Client: Which surface of the Parvularcula heme-degrading monooxygenase HmoA does this nanobody cover?

Target: MTKHAAFYHWKVKSGREEEFEAAWAKVTEDGKSRCGSLGATLSRCDDGTYAAYALWPDKESREKCWLGDQSQTEEAKALVDCTEEKLSEVLMDVKTDMMG

Starting nanobody: QVQLQESGGGLVQTGGSLRLSCKASGRDFSTYHMAWSRQAPGKQREFVASIRDDGSRTYYSGSVKGRFTVSRDNAKETVYLQMNDLKPEDSAVYYCAAFSSDDPRSPMGPFPYWGRGTQVTVSS

Structure prediction before any mutation:
């Protein structure tokens, strides 16, 4: 019943921003098509770091997706390779949703 | 780092059973989510089953649900896969995996550590 969300914040390796964005999009599309993710947004922050907000039907659907083969895809490997540092990851239960 | 060693594979007849074990060594086993995957020759590695770090939740692929049971014993630092009603299409190398959510190298979700694998062959 309660939707579940994940917030991510990264520093991307200099010069690999386009590759990071492409890898992120492929991982996100796989999560939508294979695991039932409700989608996500990726933003470039004003300081040049990247952040994403991802939505799931529940905490268990996200956990099931990530405990499967997700980490072994070429897209997931590419995402790791482009990332300099994961600055934060915050898991959240959605309390109020006022998006359109 | 965690190191994983699978055992219990072998040759079994269709309809038979096997129990795989995966012994972990290294760091804090109780902080890892554990999984089993398998790979048949010429095929992609596929998810089989997983179990949460505290054992409170299990997940199964549709092809094995109802026939396989994953379990863990944190005191023995071991995860198990009980495989019942085995079919020729279950023949594969079975890999144990450990996932740590606190590994800084994982940009999204848990980072996997893999074992060496154990062969399961199901004969007609």
């Amino acid at each position: 019943m309660t939707k579940h969300a994940a917030f991510y914040h990264w520093k991307v390796k200099s010069g690999r921003e386009e590759e990071f964005e492409a890898a992120w999009a492929k991982v996100t599309e796989d999560g939508k098509s294979r695991c039932g993710s409700l989608g996500a947004t990726l933003s470039r922050c004003d300081d040049g770091t990247y952040a994403a907000y991802a939505l799931w039907p529940d905490k268990e659907s996200r956990e099931k997706c990530w405990l499967g083969d997700q980490s072994q895809t070429e897209e997931a490997k590419a995402l790791v390779d482009c990332t300099e540092e994961k600055l934060s990851e915050v898991l959240m239960d959605v309390k109020t949703d006022m998006m359109g | 780092q965690v190191q994983l060693q699978e055992s219990g594979g072998g040759l079994v007849q269709t309809g038979g059973s096997l129990r795989l074990s995966c012994k972990a060594s290294g760091r804090d086993f109780s902080t890892y989510h554990m999984a089993w995957s398998r790979q048949a020759p010429g095929k992609q590695r596929e998810f089989v089953a997983s179990i949460r770090d505290d054992g409170s939740r299990t997940y199964y692929s549709g092809s094995v649900k109802g026939r396989f049971t994953v379990s863990r014993d944190n005191a023995k630092e071991t995860v198990y896969l009980q495989m019942n009603d085995l079919k020729p299409e279950d023949s594969a190398v079975y890999y144990c995996a450990a996932f740590s959510s606190d590994d800084p190298r994982s940009p999204m979700g848990p980072f996997p550590y893999w074992g060496r694998g154990t062969q399961v062959t199901v004969s007609s």

Consultant: A largely helical stretch from about E60 to T83, plus strand residues including Y8, W10 and K86. Both chains are numbered sequentially, without an antibody scheme. All structures and binding outcomes here are computed predictions, not laboratory measurements.

Client: The first trial is P110L/P112V, in the binder's CDR3. P110 rests on target W66, and P112 on target S71. What happens?

Consultant: The modelled interaction gets stronger, making this the incumbent, our best design so far. L110 reaches target W66, S71, A76, L79 and V80, while V112 meets V80. The pair probably covers this mostly nonpolar patch better than the prolines.

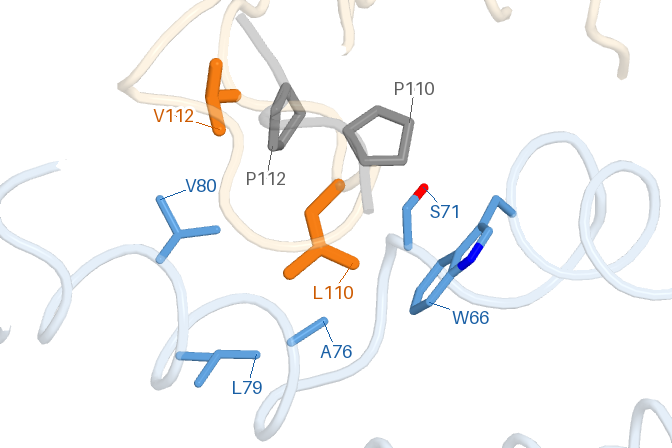
P110L/P112V by target W66, S71, A76, L79 and V80, with the old binder overlaid on the new pose; old side chains are gray, new ones orange and target residues blue. These views use one predicted model apiece and draw its polar contacts as dashes; some don't hold up in repeat predictions, and the text doesn't count them.

Client: What about R57Y/P107V? R57, in CDR2, forms a salt bridge with target E63. P107, in CDR3, touches target W10, V80 and T83, hydrogen-bonding to W10 through its backbone.

Consultant: Predicted affinity increases, and both changes stay. Y57 finds no lasting partner. V107 loses the hydrogen bond but adds target L79, and binder M108 reaches target W24. Better hydrophobic packing may outweigh the lost polar bonds.

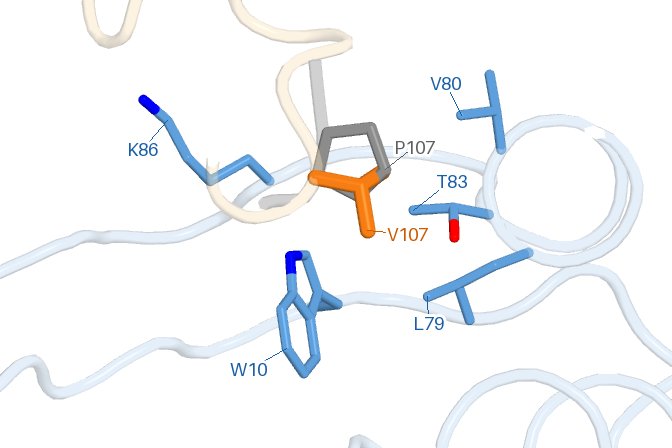
P107V with target W10, L79, V80, T83 and K86.

Client: And D53W/S101E/P104K? D53, in CDR2, has no steady contact, while CDR3's S101 and P104 make backbone hydrogen bonds with target K86.

Consultant: This is a better predicted binder and becomes the incumbent. Both backbone bonds persist, K104 adds a salt bridge to target E85, and W53 makes no steady contact. The charge pair may help, though its share cannot be separated.

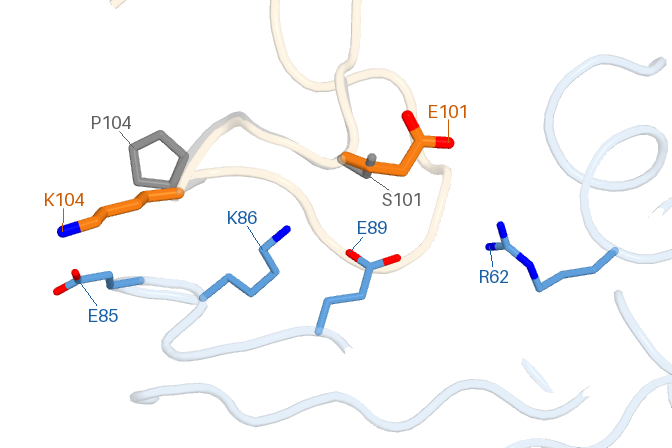
P104K and S101E with target R62, E85, K86 and E89.

Client: How does S50W/L110Q fare? S50, in CDR2, hydrogen-bonds to target L67's backbone, and L110 touches target Q70, A76, L79 and V80.

Consultant: It is expected to be a far weaker binder, so the incumbent stands. No reliable pose emerges. Tryptophan might crowd target L67, or polar glutamine might suit the greasy patch poorly.

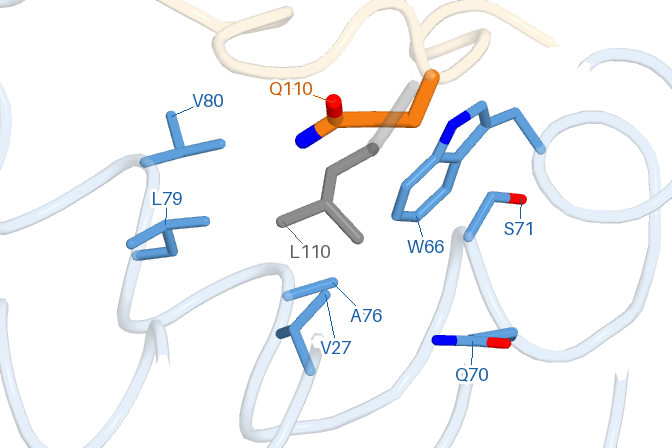
L110Q with target W66, Q70, A76, L79 and V80.

Client: What of E101H/L110V? E101 has its backbone bond to target K86, and L110 lies on that same patch.

Consultant: Predicted affinity decreases sharply, and neither change is kept. H101 retains the bond and adds one to target E89, but V110 reaches only target A76 and V80. Valine may be too short, and losing glutamate's charge could also matter.

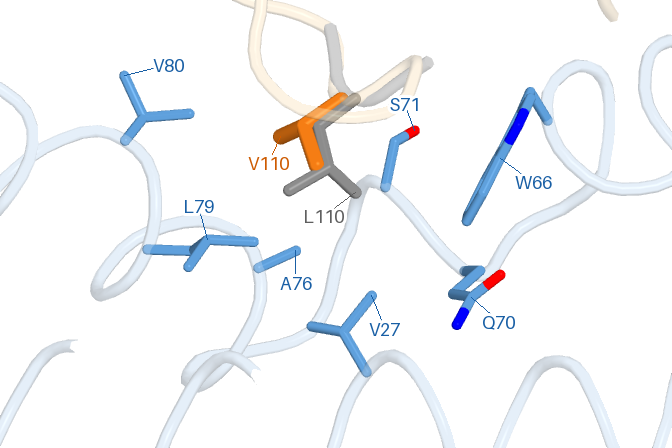
L110V with target A76, L79 and V80.

Client: Consider R52N/F111S. R52, in CDR2, pairs with target E63 and touches L67. F111, in CDR3, lies against target Q70 and bonds to it through the backbone.

Consultant: The modelled interaction gets much weaker, and we discard the pair. The binder cannot be placed with confidence. Losing the positive charge, the aromatic ring or both could be responsible.

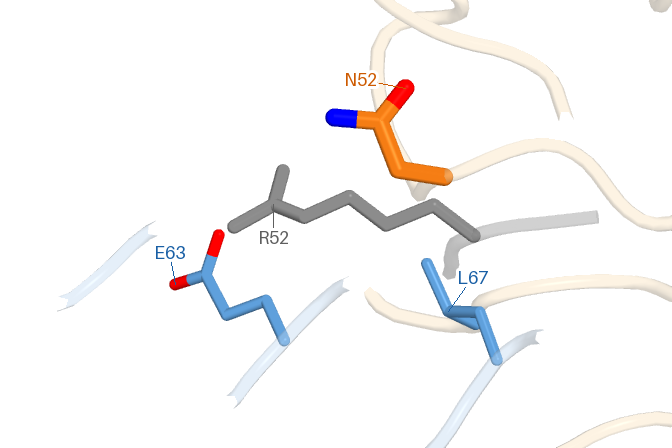
R52N with target E63 and L67.

Client: What does F99S do alone? This CDR3 phenylalanine leans on target L67.

Consultant: It is expected to enhance affinity and joins the incumbent. S99 has no steady contact, but the binder's framework F47 gains target L67 and Q72. Removing the ring perhaps lets the surfaces settle together differently, even though binder R45 now approaches the like-charged target K77.

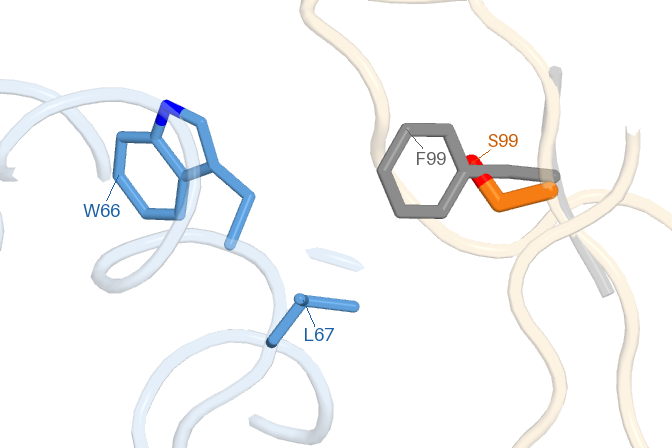
F99S with target W66 and L67.

Client: And S106E/G109R, in CDR3? S106 touches target K86, while G109 only grazes target W66.

Consultant: This is a much poorer predicted binder, so it is dropped. E106 makes a backbone bond to target K86. R109 pairs with target E63 but nears the positive R62. The pose shifts and binder H33 and F47 lose target L67, suggesting that the added bulk displaces useful packing.

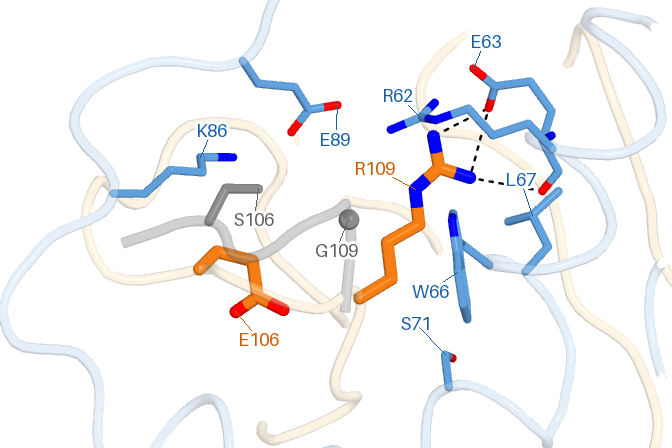
G109R and S106E with target R62, E63, W66 and K86.

Client: What about V107L/L110W? V107 touches target W10, L79, V80 and T83; L110 touches target W66, S71, A76 and V80.

Consultant: Predicted affinity decreases greatly, leaving the incumbent in place. W110 takes over V107's former site, and L107 moves toward target Y8, K86 and E89. Larger hydrophobic side chains seem to rearrange the loop instead of improving its fit.

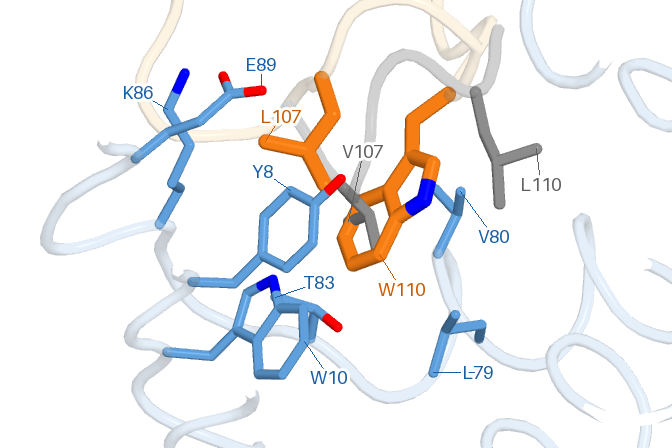
L110W and V107L with target Y8, W10, L79, V80 and T83.

Client: How about G109D/F111R? G109 skims target W66, and F111 now rests on target L67 and S71.

Consultant: The pair is expected to reduce affinity severely and is not retained. D109 touches target W66, and R111 hydrogen-bonds to target S71 and the backbone of W66 and L67. Those bonds may not repay the cost of stripping water from charged groups.

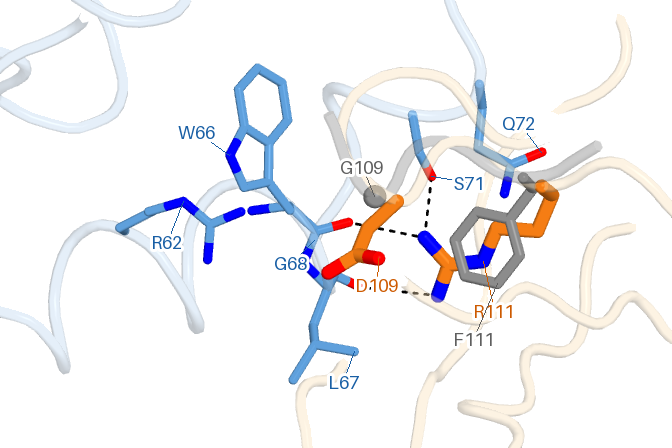
F111R and G109D with target W66, L67 and S71.

Client: Take Y59H/G109E/L110K. Y59, in CDR2, covers target G68 and D69, hydrogen-bonding to D69. G109 brushes target W66, and L110 occupies its nonpolar patch.

Consultant: The modelled interaction gets far weaker; the incumbent holds. H59 loses target D69. E109 pairs with target R62 but approaches the negative E89, while binder E101 loses its own bridge to R62. K110 bonds to target Q70 but gives up W66 and S71. Competing charges and poorer packing could both contribute.

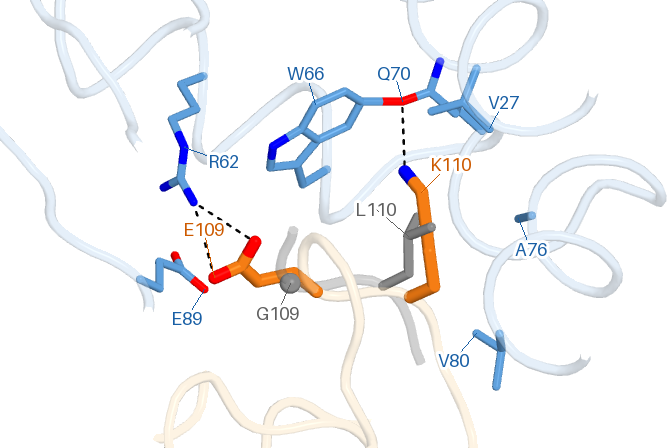
L110K and G109E with target R62, W66, Q70, V80 and E89.

Client: And K104S/M108P? K104 bonds backbone to backbone with target K86, and CDR3's M108 nestles against target Y8, W10 and W66.

Consultant: It is expected to be a much weaker binder and is set aside. There is no trustworthy pose to inspect, but proline plausibly distorts the loop and lacks methionine's reach among the aromatic rings.

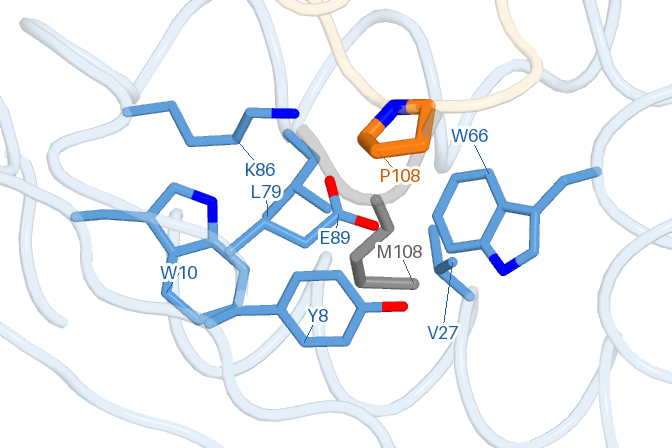
M108P with target Y8, W10 and W66.

Client: What follows from Y57R/K104P/M108L? Y57 now touches target K64 and L67, K104 holds target K86's backbone, and M108 meets the aromatic cluster.

Consultant: Predicted affinity decreases steeply, so none is adopted. R57 pairs with target E60, P104 keeps the backbone bond, and L108 retains the aromatics while adding target L79. These contacts do not readily explain the loss. Two changes undo parts of earlier gains, so leucine cannot be singled out.

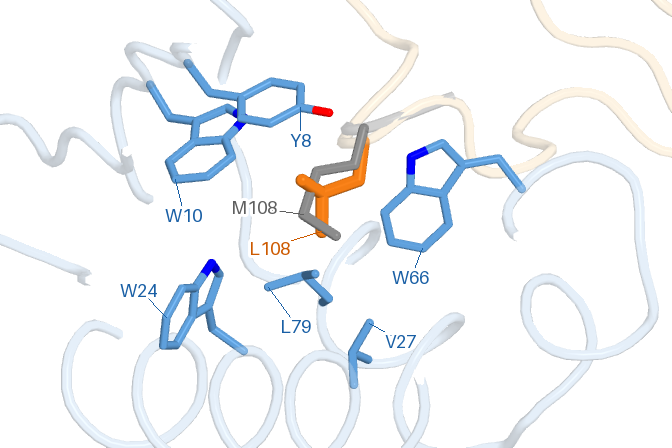
M108L with target Y8, W10, W66 and L79.

Client: How does Y59H/G109R do? Y59 contacts target G68 and D69, and G109 lightly touches target W66.

Consultant: It is a far poorer predicted binder, and the incumbent stays. H59 still hydrogen-bonds to target D69. R109 pairs with target E63 close to R62, while binder R52 loses its packing on E63 and binder E101 its bridge to R62. The arginine may disrupt an existing charge network.

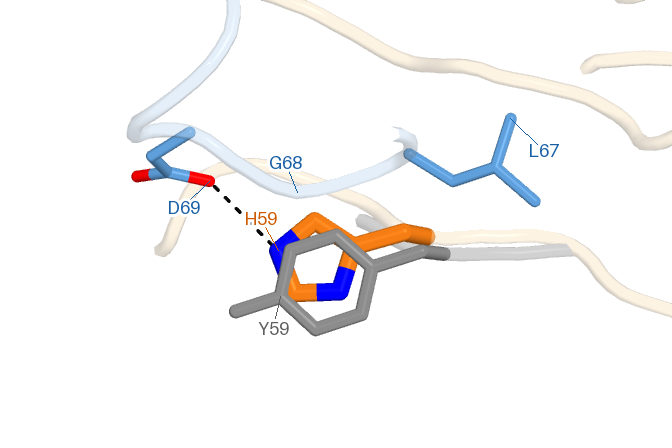
Y59H with target L67, G68 and D69.

Client: What about S50R/K104R/G109N? S50 touches target L67 and bonds to its backbone, K104 holds target K86's backbone, and G109 grazes target W66.

Consultant: The set is expected to reduce affinity greatly and is rejected. R104 keeps the backbone bond, N109 bonds to target R62's backbone, and R50 pairs with target E63 near R62. The pose moves and binder H33 loses target L67, perhaps because positions 50 and 109 have little spare room.

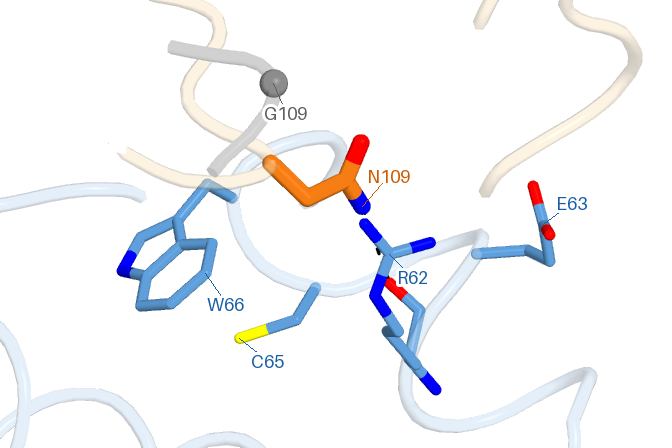
G109N with target R62, E63 and W66.

Client: And R52Y/D102T/G109K? R52 bridges to target E63, CDR3's D102 scarcely touches target K86, and G109 skims target W66.

Consultant: The modelled interaction gets much weaker, and the changes are dropped. No dependable pose appears. Removing R52's charge and enlarging G109 are both plausible causes, though neither is isolated.

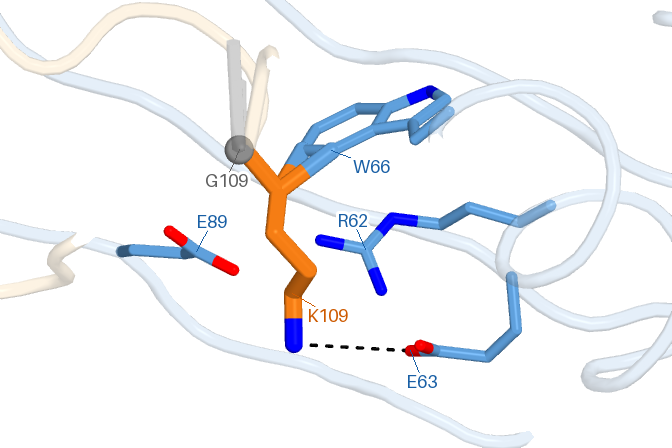
G109K with target R62, E63, W66 and E89.

Client: Which design comes out best?

Consultant: The incumbent from the F99S trial, carrying D53W/R57Y/F99S/S101E/P104K/P107V/P110L/P112V. It is expected to be a far stronger binder than the start, with a confidently modelled interface.

Final nanobody: QVQLQESGGGLVQTGGSLRLSCKASGRDFSTYHMAWSRQAPGKQREFVASIRWDGSYTYYSGSVKGRFTVSRDNAKETVYLQMNDLKPEDSAVYYCAASSEDDKRSVMGLFVYWGRGTQVTVSS

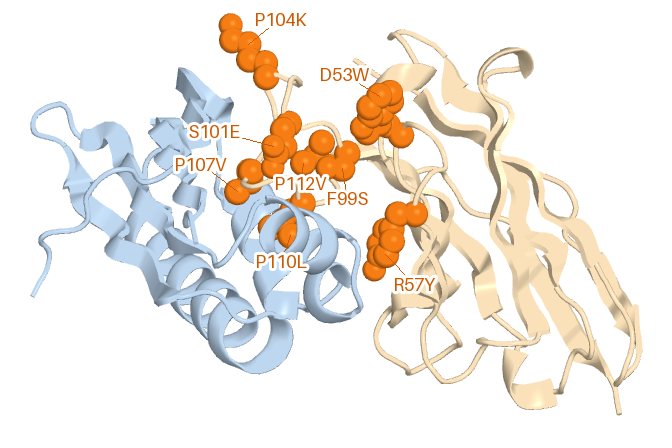
The whole final complex, with the target pale blue, the binder pale orange and side chains that differ from the start as orange spheres.

Client: So what does this target want from a binder?

Consultant: The predictions favor medium-sized hydrophobic side chains in CDR3: V107 against target W10, L79, V80 and T83; M108 among target Y8, W10 and W66; L110 across target W66, A76 and V80; and V112 on target V80.

Around target L67, they favor rings at binder H33, F47, Y57 and F111, with small serines at 50 and 99. Binder R52 and E101 supply opposite charges to target E63 and R62, binder Y59 hydrogen-bonds to target D69, and the CDR3 backbone holds target K86.

They disfavor replacing binder G109 or R52, putting smaller, bulkier or polar residues in place of L110, and adding salt bridges that disturb the packing. Only F99S is tried alone, so the other preferences are inferences from combined changes.